Researcher: The target is a DUF6477 family protein from Planktomarina: MRHIELRLNTLKRPKLMLEAARNGLASYDPSRHLPGLLGGSLHRSKTGQLDCLLDIEETYNRLRKEKRAEYSPARHIRYLIAILAEYSSLKKT

The starting antibody Fv is: VH: QVQLVQSGAEVKKPGASVKVSCKASGYLFLISNISWVRQAPGQGLEWMGWINPLYGKTSYNQKLQGRVTMTTDTSTSTAYMELRSLRSDDTAVYYCARETHDRGDAYEYWGQGTLVTVSS VL: DIVMTQSPDSLAVSLGERATINCKSSQSLYSSTRGRNYLTWYQQKPGQPPKLLIYWASTRASGVPDRFSGSGSGTDFTLTISSLQAEDVAVYYCQSTRSSAYTFGQGTKLEIK

A model of the two together, with the target as the first chain:
Amino acid sequence: MRHIELRLNTLKRPKLMLEAARNGLASYDPSRHLPGLLGGSLHRSKTGQLDCLLDIEETYNRLRKEKRAEYSPARHIRYLIAILAEYSSLKKT
Amino acid sequence: QVQLVQSGAEVKKPGASVKVSCKASGYLFLISNISWVRQAPGQGLEWMGWINPLYGKTSYNQKLQGRVTMTTDTSTSTAYMELRSLRSDDTAVYYCARETHDRGDAYEYWGQGTLVTVSS
Amino acid sequence: DIVMTQSPDSLAVSLGERATINCKSSQSLYSSTRGRNYLTWYQQKPGQPPKLLIYWASTRASGVPDRFSGSGSGTDFTLTISSLQAEDVAVYYCQSTRSSAYTFGQGTKLEIK
Repeated sequence: MRHIELRLNTLKRPKLMLEAARNGLASYDPSRHLPGLLGGSLHRSKTGQLDCLLDIEETYNRLRKEKRAEYSPARHIRYLIAILAEYSSLKKT
Repeated sequence: QVQLVQSGAEVKKPGASVKVSCKASGYLFLISNISWVRQAPGQGLEWMGWINPLYGKTSYNQKLQGRVTMTTDTSTSTAYMELRSLRSDDTAVYYCARETHDRGDAYEYWGQGTLVTVSS
Repeated sequence: DIVMTQSPDSLAVSLGERATINCKSSQSLYSSTRGRNYLTWYQQKPGQPPKLLIYWASTRASGVPDRFSGSGSGTDFTLTISSLQAEDVAVYYCQSTRSSAYTFGQGTKLEIK
């Protein structure tokens, strides 16, 4: 868990992208959306799932910075939404 | 480096309101709650409440009787605490603090404090 | 709300001697999900914000000297300073974060005898 928080705290993304992710939280449903984002990694622990989401999100950020043709802003934002939501779900209940 | 910088000292009359700001830097603002803690002169620490900047959820000390409102502006990474209907016993130093989830929601990082003086 | 009660309210300890501060909660701070107690210790010197000493009841924060230790579980917790130094003169607070409403103990003033 500590390494997940370190990865998140060093995450630097455009403010408009983070605002779009925050706004997208209202329609995020992990049972509907998380399988498509994680695929085979859906079976992992919550920490394992977060590591996977962060790895994929990091790849999208590299594609964005390199202006690659396969970059999808919509999918990048979907990963950011999932990361923020799934991390928040680890807070005490 | 995580840093919380608070707005300057305030002098208020009873019945007025005060709004203290806390600008955060050096971390992803959305992932950590911000707590507000006050300390009257010569007294102990009193938790006032926290706000979750991701969802806007709050929890307030019930002793403040609905006089407190906590908000955030995520575009400026700034948290706000507003205390209404001020009384002389609201004279205190007001701190913001960042909760650290992997440390049991402990306050590793604190603002410098804002003195609010309420006097006639 | 969880009530946090510290004892004593103040104590004086000779340099190099052991200081012991107790904290009792009205409800268990143990989380079976986390396997940890939501109990934190802070040190506060005059004119400064509090400084984090111990979290999860017994884990020292970064830069905190080894002479500081925390122990206990459930409702009874102890902060121990094994060999008091001059710079340890401060007020010490325990805190519960077990529920959505957080609570500080009333504080313990530690002085050199």

Modeller: All structures and outcomes here come from comparing computed predictions, and none is measured.

Researcher: Numbering each chain sequentially, the first substitution is heavy Y27F. The tyrosine rests against target N9.

Modeller: It comes out far behind in the prediction, with no reliable placement on the target. Only the hydroxyl is removed, so it may support the loop or its fit against N9.

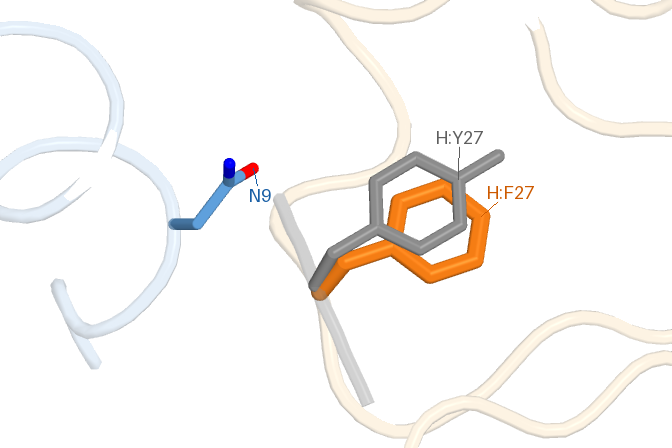
Heavy Y27F beside target N9, with the old side chain gray, the new one orange and the target blue. The close-ups each come from a single predicted structure, whose polar contacts are dashed; some don't hold up in repeat predictions, and the text doesn't count them.

Researcher: What about light S99G, where serine grazes target K92?

Modeller: This is expected to help, and becomes the reference. The glycine backbone hydrogen-bonds to K92, while target T93 gains a hydrogen bond from heavy N33 and contact with heavy W50. Glycine's flexibility may let the loop settle closer.

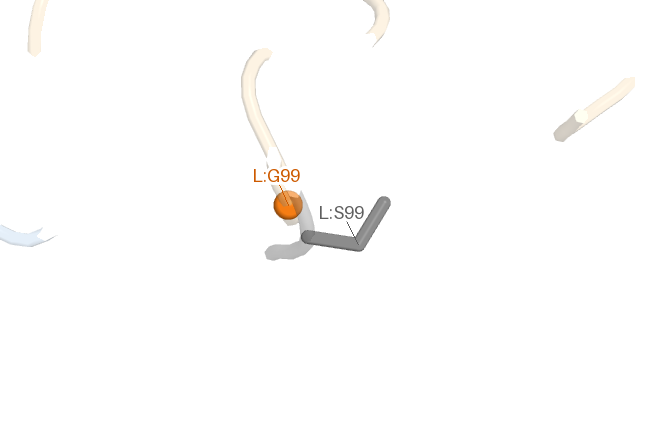
The site of light S99G.

Researcher: Next are heavy L30Y and E108D. The leucine lies against target R22, and the glutamate has no stable target contact.

Modeller: The pair comes out ahead in the prediction, and both enter the reference. Y30 covers target L18, E19 and R22 and hydrogen-bonds to E19, while D108 makes no lasting contact. The larger, polar-tipped ring is a plausible cause, though neither substitution is isolated.

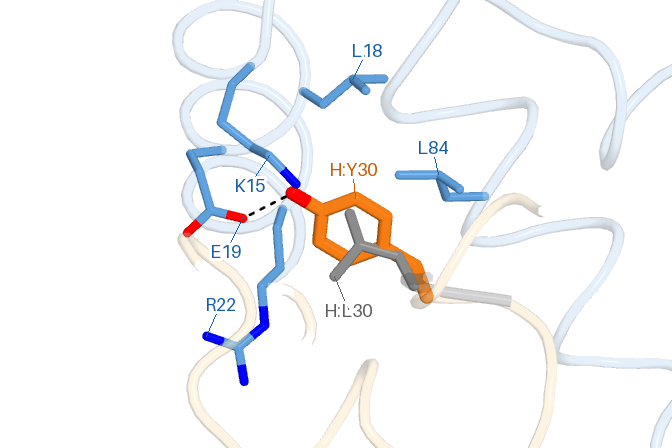
Heavy L30Y with target L18, E19 and R22.

Researcher: And heavy L54V? Leucine touches target L25 and L84, and its backbone hydrogen-bonds to target R22.

Modeller: That is expected to hurt badly. No dependable complex emerges, perhaps because the shorter valine cannot reach this hydrophobic patch.

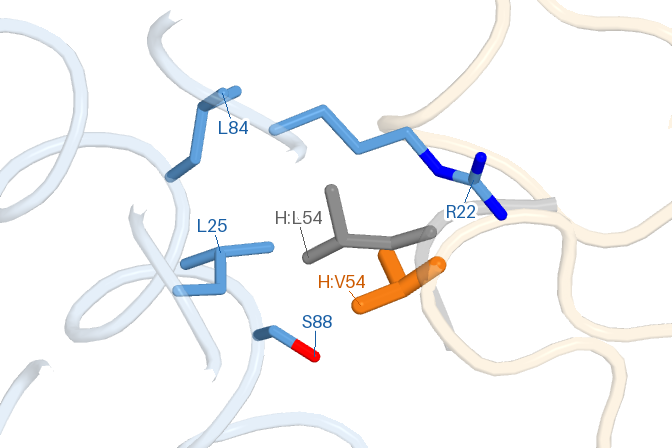
Heavy L54V overlaid on the reference pose, near target R22, L25 and L84.

Researcher: Light S31K replaces a serine with no consistent target contact. How does it fare?

Modeller: It falls behind in the prediction. Lysine finds no partner either. Heavy T74 gains a backbone hydrogen bond to target K15, but heavy N33 loses its bonds to target K91 and T93, and heavy W50 leaves T93, suggesting an indirect effect.

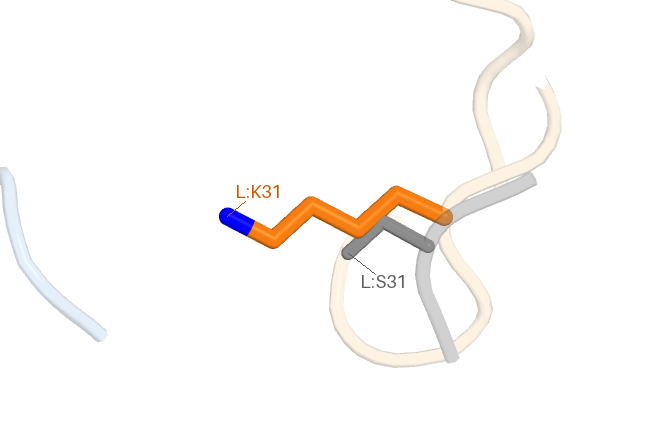
The site of light S31K.

Researcher: What happens with light Y102I, where tyrosine hydrogen-bonds to target K92?

Modeller: The prediction puts it far behind, and its placement is uncertain. Isoleucine offers neither the hydroxyl nor the ring, and either loss could matter.

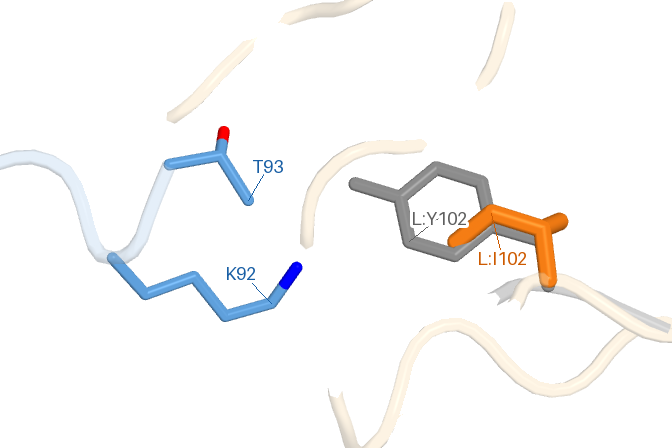
Light Y102I overlaid on the reference pose, near target K92 and T93.

Researcher: Heavy N33D changes an asparagine that hydrogen-bonds to target K91 and T93.

Modeller: It is expected to hurt greatly, leaving no trustworthy arrangement to inspect. An acid near lysine looks attractive, but stripping water from a carboxylate here may cost more than pairing returns.

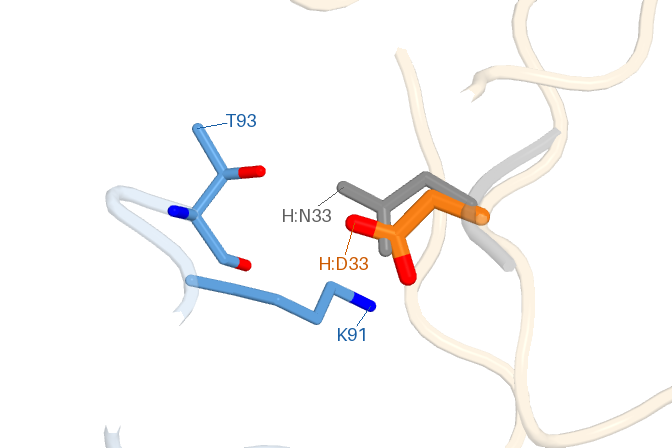
Heavy N33D overlaid on the reference pose, near target K91 and T93.

Researcher: Now heavy N52E, heavy R103L and light S31K together. N52 hydrogen-bonds to target T93's backbone, R103 sits near the similarly charged target R2, and S31 has no steady partner.

Modeller: This variant comes out ahead in the prediction and becomes the reference. E52 forms a salt bridge with target K92, L103 has no stable contact, and K31 brushes T93. Light R34 bonds to target K91's backbone, and heavy T74's backbone to target K15, while the heavy N33 bonds and W50 contact disappear. Adding a charge pair and removing a repulsion may explain the gain. S31K alone is unfavorable, but the individual contributions here cannot be separated.

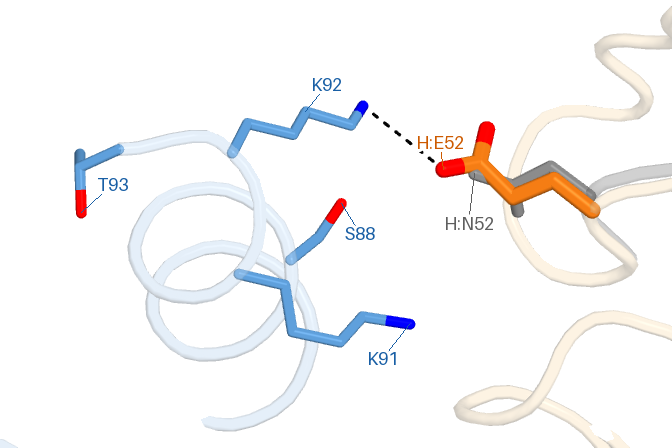
Heavy N52E with target S88, K91, K92 and T93.

Researcher: How about heavy Y30A with Y55F? Y30 spans target L18, E19 and R22, and Y55 touches target L25.

Modeller: They land far behind in the prediction. A30 loses those contacts, whereas F55 still touches L25. Heavy L54, T74 and S75 also lose interactions with target R22, K15 and E19, respectively. Removing the ring at 30 is the likelier cause, although Y55F may contribute.

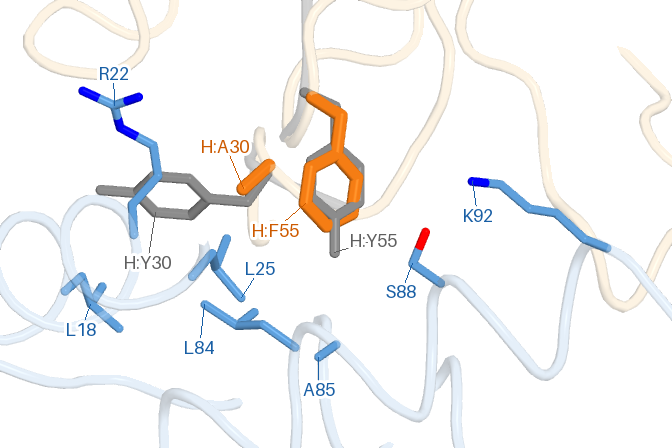
Heavy Y30A and Y55F with target L18, R22 and L25.

Researcher: Another variant pairs heavy I31Q with Y55F. I31 nestles against target L8 and Y87, with a backbone hydrogen bond to target K91, and Y55 meets target L25.

Modeller: Together they are expected to hurt severely. The complex is too uncertain to assign contacts. Polar glutamine may suit that hydrophobic surface poorly, but Y55F again prevents a clean attribution.

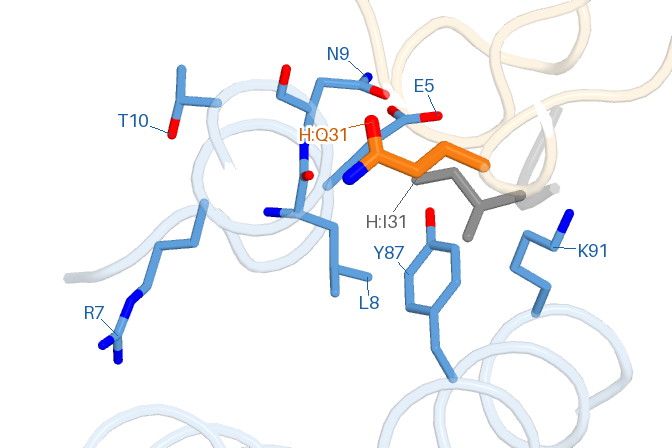
Heavy I31Q overlaid on the reference pose, near target L8, Y87 and K91.

Researcher: And heavy H101E? Histidine leans on target K91, and its backbone hydrogen-bonds to target E5.

Modeller: It trails far behind in the prediction, without a credible docking. Repulsion is a possible reason, since target E5 and heavy D102 already put negative charge nearby.

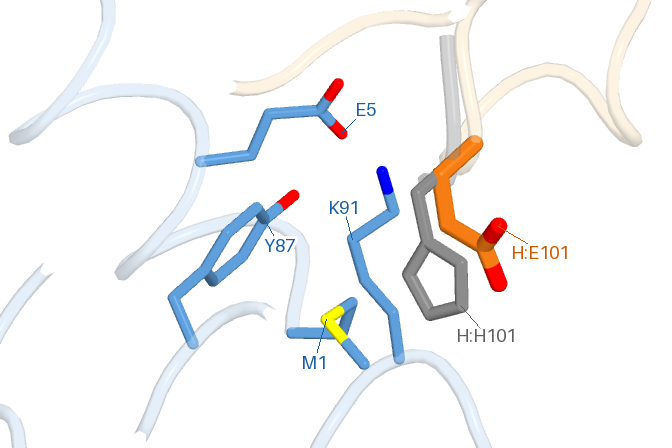
Heavy H101E with target E5, Y87 and K91.

Researcher: Consider heavy I31F, L54G and Y55H. On the target, I31 contacts L8, Y87 and K91, L54 contacts R22, L25 and L84, and Y55 contacts L25.

Modeller: The combination is expected to hurt considerably, and yields no reliable structure. Phenylalanine might crowd its site while glycine and histidine reduce hydrophobic coverage, but any of them could be responsible.

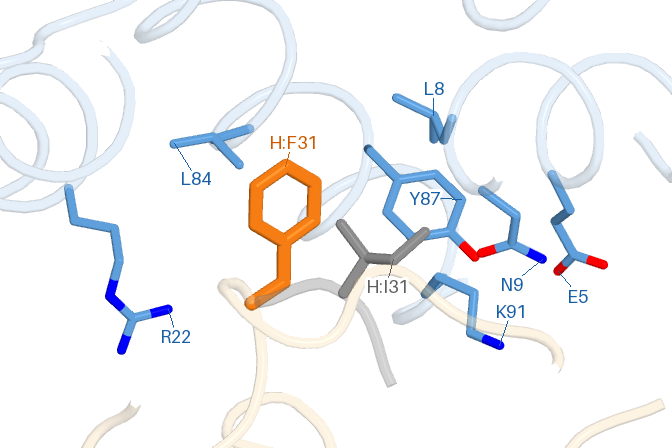
Heavy I31F with target L8, Y87 and K91.

Researcher: What of heavy L54A with D108E? L54 covers target L25 and L84 and bonds to R22, while D108 has no regular target partner.

Modeller: This pair comes out far behind in the prediction. Alanine keeps the backbone bond but loses both leucines. Heavy T74 and S75 shed contacts, heavy D102 gains some with target M1 and R2, and heavy K57 approaches the positive target K92. As with valine, insufficient reach is plausible, though the reversion at 108 may also count.

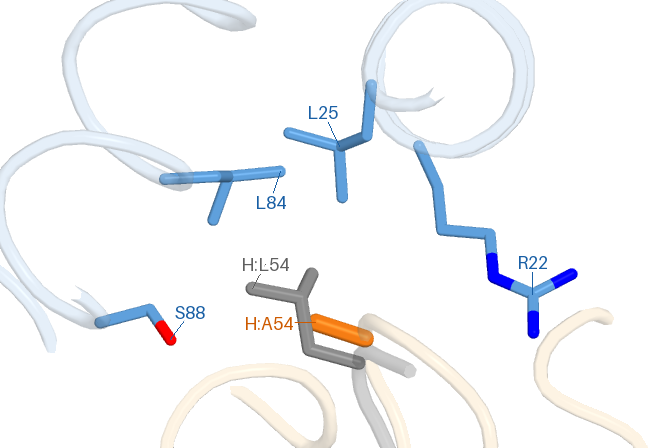
Heavy L54A with target R22, L25 and L84.

Researcher: Light K31H replaces the lysine that skims target T93. What follows?

Modeller: The prediction is about level, so the reference keeps lysine. Histidine also only skims T93, which may be why the exchange matters little.

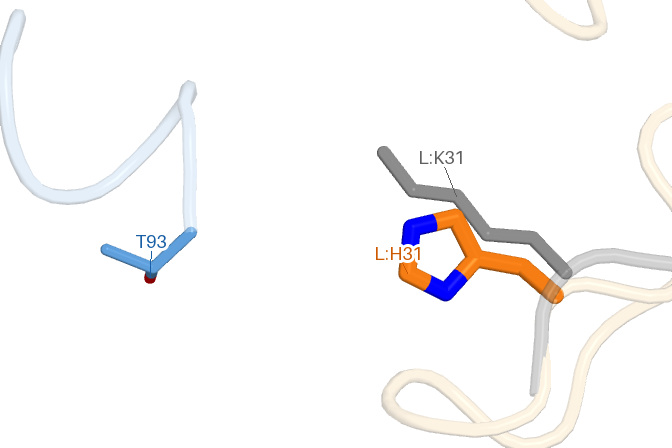
Light K31H beside target T93.

Researcher: And heavy I31V with N33Q? I31 engages target L8, Y87 and K91, while N33 now only grazes K91.

Modeller: They are expected to hurt substantially. V31 retains those contacts, but Q33 holds none. Heavy E52 loses its salt bridge, and heavy T74 and S75 lose backbone bonds to target K15 and E19. The longer glutamine may disturb its neighbors, though a cost from valine cannot be excluded.

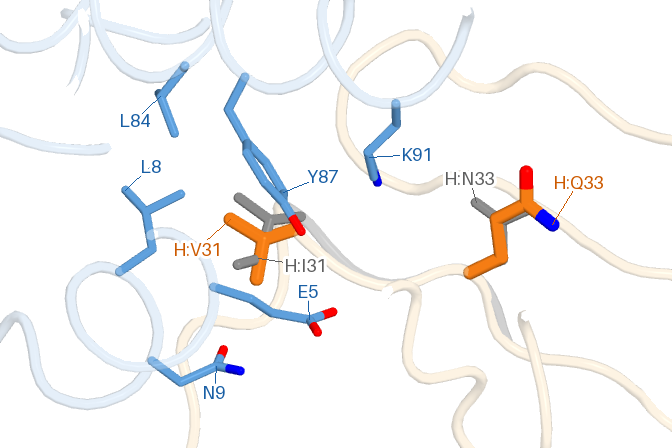
Heavy I31V and N33Q with target L8, Y87 and K91.

Researcher: Which design is best overall?

Modeller: The reference carrying heavy L30Y, N52E, R103L and E108D with light S31K and S99G, which comes out far ahead of the start in the prediction: VH: QVQLVQSGAEVKKPGASVKVSCKASGYLFYISNISWVRQAPGQGLEWMGWIEPLYGKTSYNQKLQGRVTMTTDTSTSTAYMELRSLRSDDTAVYYCARETHDLGDAYDYWGQGTLVTVSS VL: DIVMTQSPDSLAVSLGERATINCKSSQSLYKSTRGRNYLTWYQQKPGQPPKLLIYWASTRASGVPDRFSGSGSGTDFTLTISSLQAEDVAVYYCQSTRGSAYTFGQGTKLEIK

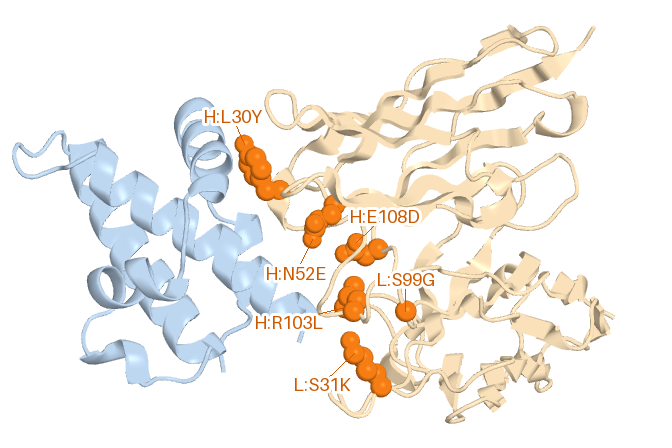
The final complex, with the target pale blue, the binder pale orange and substituted side chains as orange spheres.

Researcher: What does this target want from a binder?

Modeller: The predictions favor well-fitted hydrophobic side chains against its helices: heavy L28 and I31 on target L8, heavy L54 on target L25 and L84, and heavy Y55 alongside. They favor designs with tyrosine at heavy 30, spanning target L18, E19 and R22, an acid at heavy 52 facing target K92, and glycine at light 99. Heavy framework residues T74, S75 and S77 add hydrogen bonds around target K15 and E19.

They also favor keeping heavy Y27, N33 and H101 and light Y102, even where the final contacts do not show why. They disfavor shortening heavy 54 or placing acids at heavy 33 or 101, so a nearby target lysine is not reason enough to add negative charge.